# Fitting a nanobody to a STAS/SEC14 domain

Greasy side chains, acidic groups and a stretch of β-strand lie close together at this site on a STAS/SEC14 domain-containing protein from Hymenobacter. A binder has to cover the nonpolar parts while finding partners for the polar groups it takes away from water.

Target sequence: MQPHYLSAPGSPNYCQLLYDTDRQWLRVTWQGFVGPEQAREGALAGLQMLQQLHCAYLLNDNSRLEGPWFDSLFWLSHEWGPAAAQAGLRFVAHVAQAQTLVTAYTPTPAHQIFKQFEIQIFDESAEAVEWLSTCQAQEQ

Starting nanobody: QVQLVESGGGLVQPRGSLRLSCAASGFKYPPYLMSWYRQAPGKEREMVSTIGRKGSSTNYSDSVKGRFTISRDNAKNTVYLHMNSLKPEDTAVYYCNAEGSSPYPWGQGTQVTVSS

Modelled complex:
């Protein structure tokens, strides 16, 4: 399947969406400056793909992200998460932006906010790939 | 039931060393990122160190960098914090937790007290 790219003035290809047919999961990759509006647009595009594919597995890669992304988790937890779960999403591997300390300072871990599916946070995409493959093997 | 059990704390003199352990069990999928936190009386819980599953990705707060080393043994589902050159400012209850995994209740923690 060919990747789908989102672009904005000053932020070319800020979000890449690809269904990996070999691994049977959706991969969303962010790069460069991504503000809250672009983050929402990419997340909506990802949701549309989940709804079309009924894909249970998502790899979200923020490792090359330089912007703020979302300015709060409210929309993701209250709107995006339930809709994605209804579409069949069950496992999310999140590859963190460099310097994961910001994520670790949050006293409410993301998994307590997104109770509809299993979430794991990784430093490296290779570990995210390995974990999602393990989840797929155990679900058979 | 997910369980996180911290151990290895104690009373130690300044510039002494301690090794903390965090035993994790009950996970359906083993957590990839594990972190140590600490909480001193009257202060908020703060992150001390984080480690990825393969042990190649580590991160440390500025206050412990160069003195503390995080490591893990995946066969035992155990994470360690090797604390050297301890200072009175390191006195706190130390907790471990998993980053971004299913809801994990905090354990009891393990008290580290560095005498002045």
């Amino acid at each position: 399947m060919q990747p789908h790219y989102l672009s904005a003035p000053g932020s070319p290809n800020y979000c890449q969406l690809l269904y990996d047919t070999d691994r049977q999961w959706l991969r969303v990759t962010w790069q460069g400056f991504v503000g809250p509006e672009q983050a929402r647009e990419g997340a909506l595009a990802g949701l549309q793909m989940l709804q079309q594919l009924h894909c249970a597995y998502l790899l979200n890669d923020n490792s090359r992200l330089e912007g703020p992304w979302f300015d709060s988790l409210f929309w993701l937890s209250h709107e995006w998460g339930p809709a994605a779960a209804q579409a069949g999403l069950r496992f999310v591997a999140h590859v963190a932006q460099a310097q994961t300390l910001v994520t670790a300072y949050t006293p409410t871990p993301a998994h307590q906010i997104f109770k509809q599916f299993e979430i794991q946070i990784f430093d490296e995409s290779a570990e995210a790939v390995e974990w999602l493959s393990t989840c797929q093997a155990q679900e058979q | 039931q997910v369980q996180l059990v911290e151990s290895g704390g104690g009373l130690v003199q300044p510039r002494g060393s301690l090794r903390l352990s965090c035993a994790a069990s009950g996970f359906k999928y083993p957590p990839y990122l594990m972190s140590w936190y600490r909480q001193a009386p009257g202060k908020e819980r703060e992150m001390v160190s984080t480690i990825g599953r393969k042990g190649s990705s580590t991160n440390y707060s500025d206050s412990v960098k160069g003195r503390f080393t995080i490591s893990r043994d995946n066969a035992k589902n155990t994470v360690y914090l090797h604390m050297n050159s301890l200072k009175p400012e390191d006195t706190a209850v130390y907790y471990c937790n998993a980053e971004g995994s299913s809801p994990y209740p905090w354990g009891q923690g393990t008290q580290v007290t560095v005498s002045s």

All structures and effects on binding here are a model's predictions, not measurements. Numbering runs sequentially along each chain, with no antibody scheme. Each variant is made from, and compared with, the best design so far, called the parent.

## Around the target's strand

Y32F+E99M is expected to weaken binding. In the parent, binder Y32 in CDR1 lies against target F122, E127 and W131, while E99 in CDR3 only brushes target Q120 and I121. The variant cannot be placed reliably, so the contacts explain nothing and neither change can be singled out.

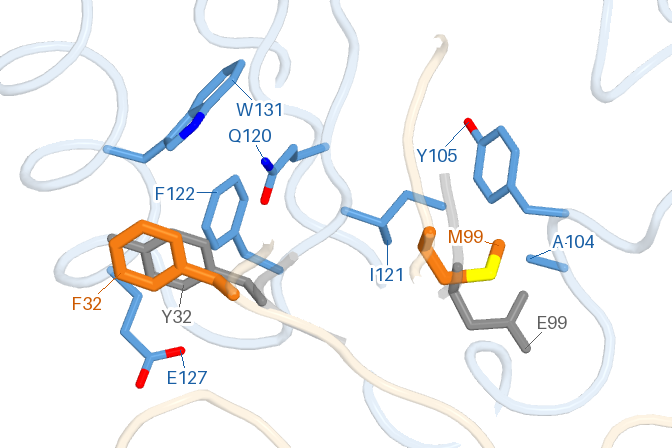
Y32F+E99M near target Q120, I121, F122 and W131, with old side chains gray, new ones orange and target residues blue. Here and below, any dashes link polar atoms that lie close in one sampled model; only those that persist from model to model count as bonds in the text.

The predicted effect of E99L+S102P on binding is positive. Binder L99 settles against target Y105 and I121, nonpolar surfaces that probably suit leucine better than glutamate. Binder P102 rests on target E118, giving up serine's hydrogen bond to it. Although other polar contacts also go, both changes carry forward.

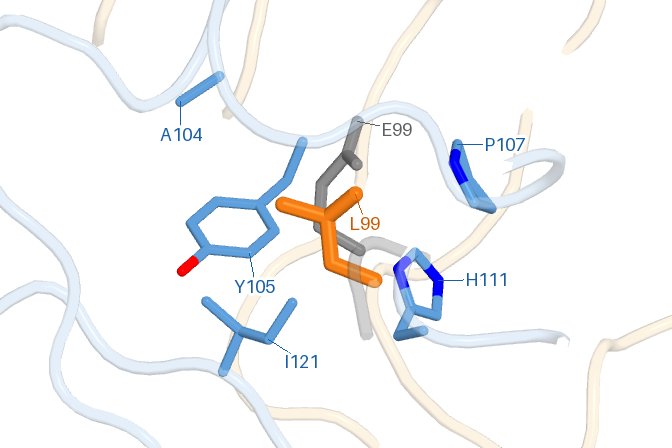
E99L beside target Y105 and I121.

When you put S101D into the binder, predicted affinity falls sharply, and no dependable pose emerges. The parent's S101 hydrogen-bonds to the backbone of target H111 and F114 and pairs backbone to backbone with target I119. A larger, charged carboxylate probably cannot replace a hydroxyl in this close fit.

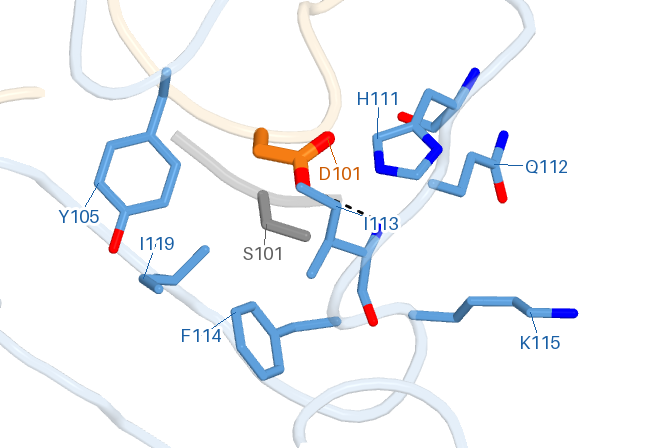
S101D among target H111, F114 and I119.

G100D is expected to weaken binding greatly. Binder G100 sits lightly against target H111, I119 and I121, and with aspartate there the model finds no convincing placement. Burying a charge beside isoleucines is a plausible cause.

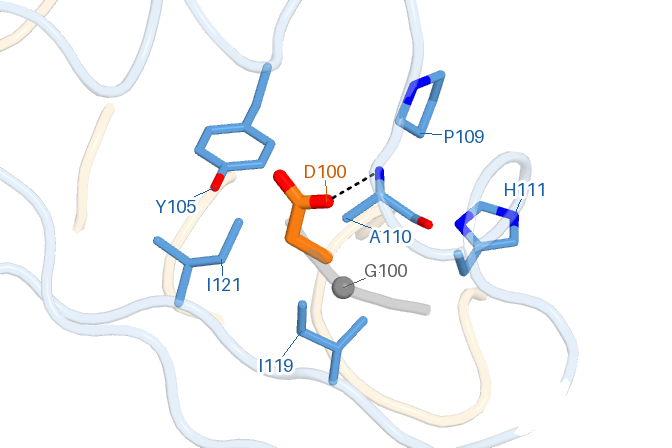
G100D near target H111, I119 and I121.

## The helix, the loop and the strand

The modelled effect of T50Y+G100S is strongly positive. Binder T50 in CDR2 has no lasting contact, whereas Y50 covers target L101 and V102 and hydrogen-bonds to target D123. Binder S100 touches target Q120 and makes a backbone hydrogen bond to target H111, and binder L99 now pairs with the backbone of target I121. The gain may come from either change, and both enter the parent.

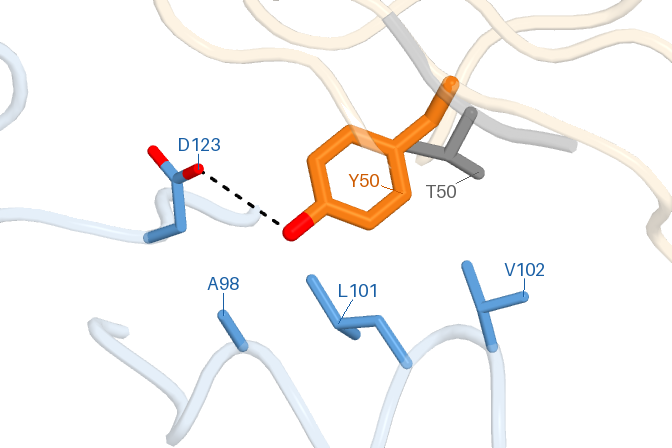
T50Y beside target L101, V102 and D123.

With K28H+S57K in the binder, computed affinity falls. Binder position 28 in CDR1 only grazes the target before and after. In CDR2, K57 touches target D123 but loses serine's hydrogen bond and forms no salt bridge. That may be the cost, since a nearby opposite charge does not guarantee a bond.

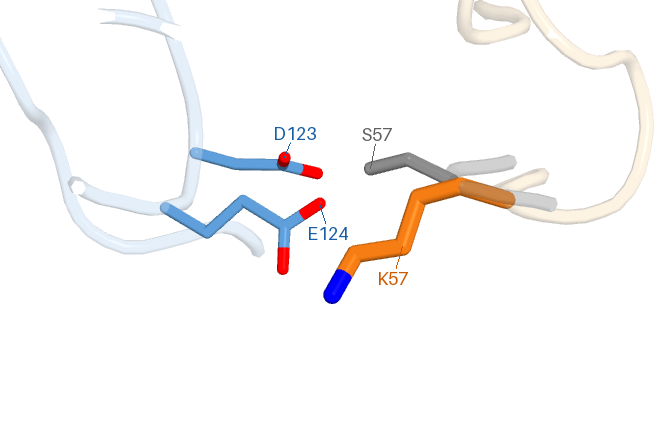
S57K near target D123 and E124.

P31Y+L99Q is expected to weaken binding. Binder P31 in CDR1 skims target Q120, and tyrosine finds no steady partner. Binder Q99 keeps the backbone pairing and contact with target I121 but loses target L101, while CDR2 loses polar links to target D123 and E130. This fits a preference for leucine at 99, though Y31 may share the blame.

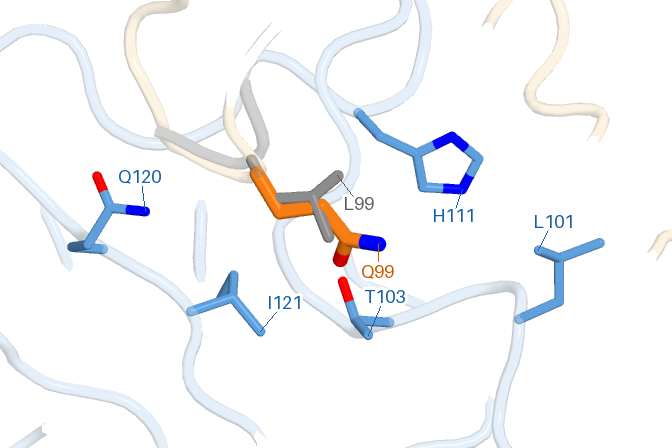
L99Q near target L101 and I121.

## CDR1 and the neighboring helix

The predicted effect of Y32E+S57A is strongly negative. Binder E32 still meets target F122 and E127, but loses the backbone hydrogen bond to target Q120 and puts its charge close to that of target E127. Binder A57 cannot hydrogen-bond to target D123 as serine does. Repulsion and the missing bonds probably add up.

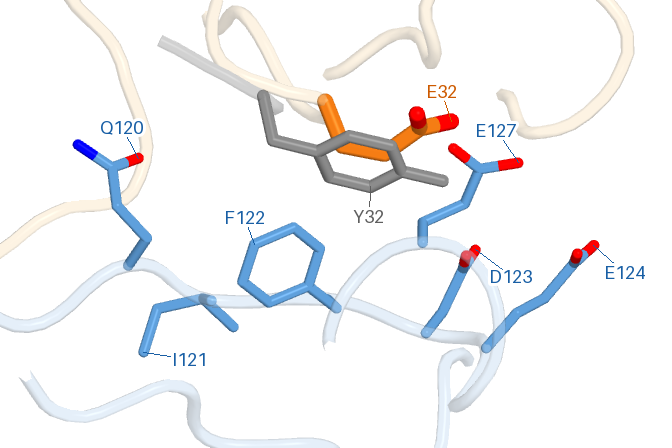
Y32E beside target Q120, F122 and E127.

When you put K28Y+Y29H into the binder, modelled affinity drops steeply. Binder Y28 rests on target Q138, which lysine hardly reaches. However, the parent's Y29 spans target F91, E118, C135 and Q138 and hydrogen-bonds to target E139, whereas H29 only touches C135 and bonds to Q138. The smaller, more polar ring likely covers this patch less well.

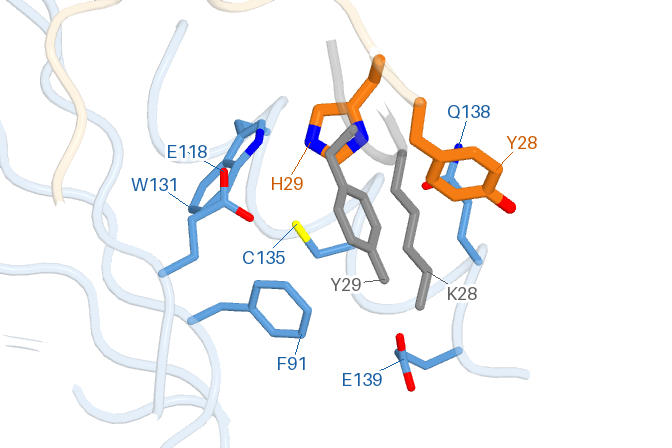
K28Y+Y29H near target F91, C135, Q138 and E139.

L33V is expected to improve binding. Binder L33 contacts target I121 and F122, and valine keeps only F122, while binder R53 gains a backbone hydrogen bond to target E127. The shorter side chain may let the loops seat better, though the contacts do not establish this. V33 joins the parent.

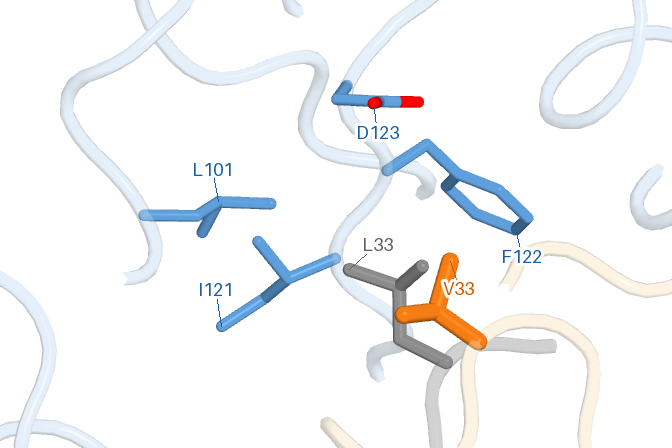
L33V beside target I121 and F122.

The computed effect of P30Y+P31N is strongly negative, and the pose becomes uncertain. In the parent, binder P30 lies on target T134 and makes backbone hydrogen bonds to target Q120 and W131, while P31 makes little contact. Removing both prolines may loosen CDR1, or tyrosine may be too bulky here.

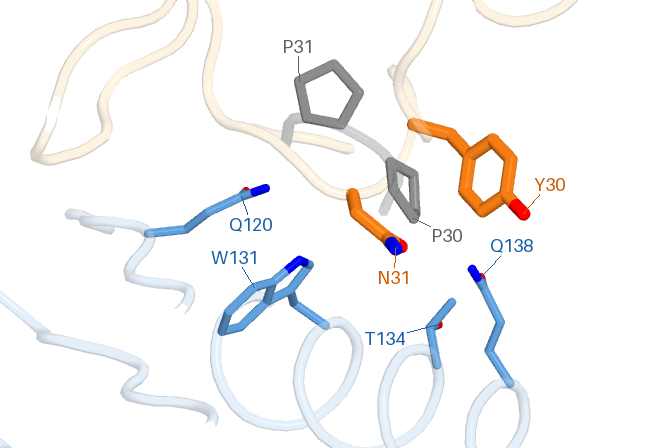
P30Y+P31N laid onto the parent's pose, near target Q120, W131 and T134.

## The CDR2 and CDR3 faces

With S57P in the binder, predicted affinity falls a long way. Proline touches target D123 and E124 but cannot donate the hydrogen bond that serine gives D123, and it may also distort CDR2. Because this change stands alone, it is the clearest hint that binder position 57 matters.

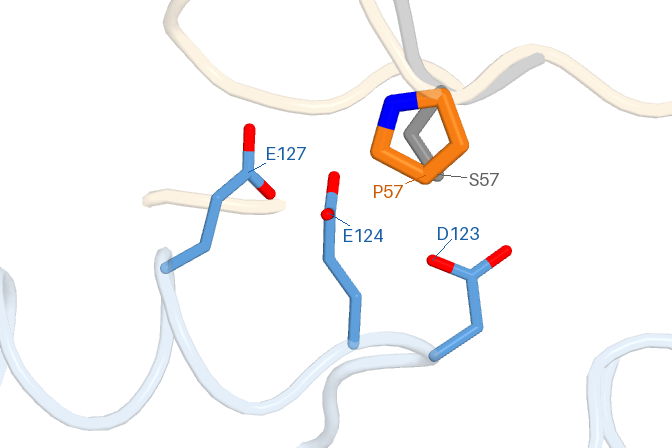
S57P near target D123 and E124.

S100D+S101E+P103L is expected to weaken binding severely, leaving no trustworthy pose. Binder S100 and P103 touch the target only lightly in the parent, but S101 bonds to the backbone of target H111 and I119. The result echoes the earlier acids at binder positions 100 and 101, and leaves the role of L103 unknown.

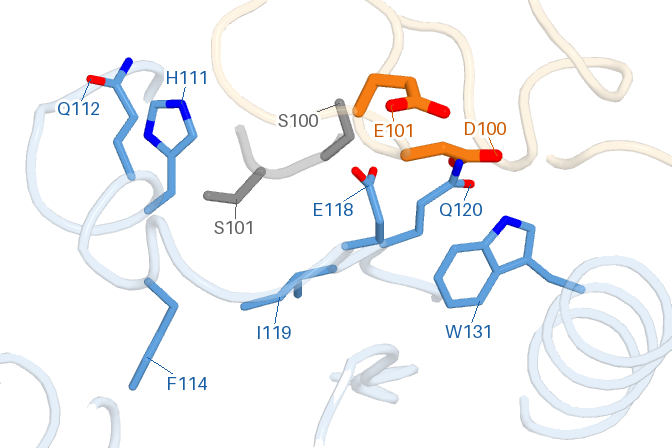
S100D+S101E laid onto the parent's pose, near target H111, E118, I119 and Q120.

The modelled effect of Y50T+Y104G is strongly negative. Binder T50 only grazes target L101, giving up tyrosine's contacts with target V102 and D123. Binder Y104 in CDR3 merely brushes target Q120, but glycine loses even that and may make the loop more flexible. CDR1 also sheds contacts, and the loss cannot be assigned to one change.

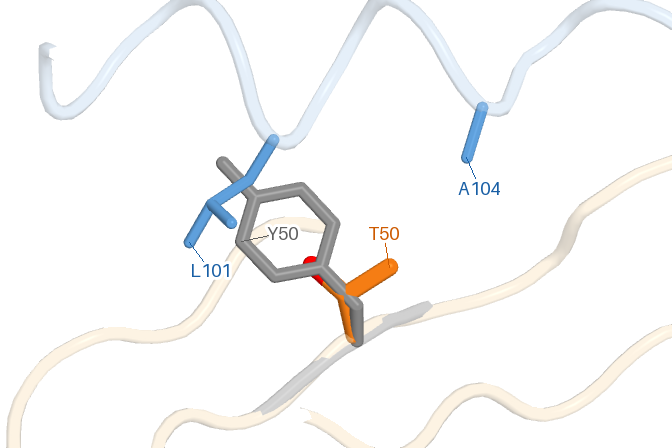
Y50T near target L101 and A104, with the parent laid onto the variant's pose.

When you put R53L+S57I+S101D into the binder, computed affinity falls sharply. In the parent, binder R53 makes a backbone hydrogen bond to target E127, and S57 bonds to target D123. The variant has no reliable placement. S101D is damaging by itself, so little can be inferred about the CDR2 changes.

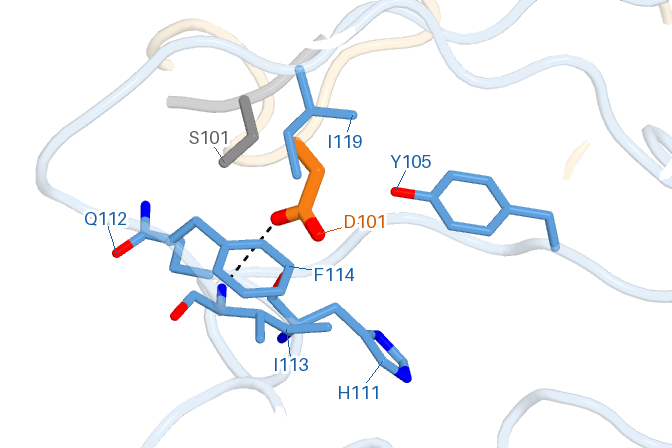
S101D near target H111, F114 and I119.

P31A+Y50T+S57R is expected to improve binding. Binder A31 skims target Q120 just as proline does. Binder T50 touches target L101 but gives up V102 and D123. Binder R57 lies along target D123 and E124, forming a salt bridge with D123 and a hydrogen bond to its backbone, and binder N59 also bonds to D123. Arginine's broad guanidinium group may offer what lysine does not, perhaps making Y50 dispensable. All three changes are kept.

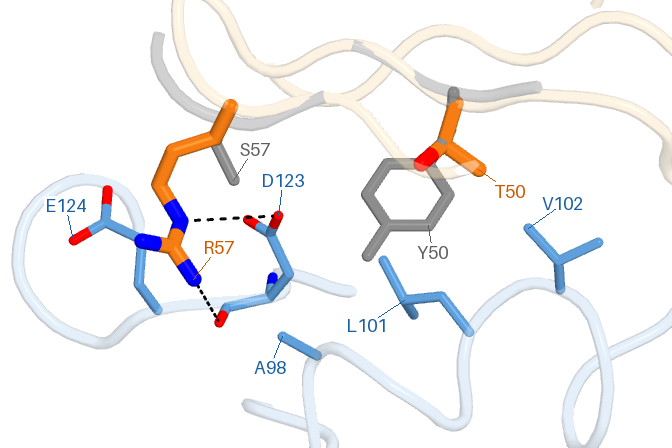
Y50T+S57R near target L101, V102, D123 and E124.

## What this surface asks of a binder

The best design carries P31A+L33V+S57R+E99L+G100S+S102P, with position 50 back at threonine. It is predicted to bind far better than the start, with a confidently modelled interface.

Final nanobody: QVQLVESGGGLVQPRGSLRLSCAASGFKYPAYVMSWYRQAPGKEREMVSTIGRKGSRTNYSDSVKGRFTISRDNAKNTVYLHMNSLKPEDTAVYYCNALSSPPYPWGQGTQVTVSS

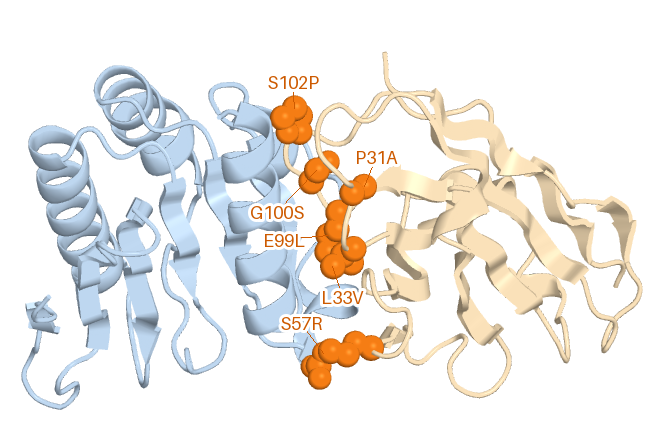
The final complex, with the target pale blue, the binder pale orange and side chains that differ from the start as orange spheres.

The predictions favor a CDR3 that pairs its backbone with target I119 and I121 through binder positions 101 and 99. They favor leucine at binder 99, against target L101 and I121, and small, uncharged serines at binder 100 and 101.

In CDR1, they favor keeping Y29 over target F91 and C135, P30 against target T134, and Y32 over target F122 and W131, with compact valine at binder 33. In CDR2, they favor hydrogen-bond donors for target D123, with arginine at binder 57 in the best design, and K54 facing target E130. Binder position 50 can be tyrosine or threonine, depending on the accompanying changes.

The predictions argue against acids at binder 100 and 101, and against proline at 57. Less directly, since those changes come in pairs, they also argue against shrinking the ring at binder 29 or placing a negative charge at 32, next to target E127.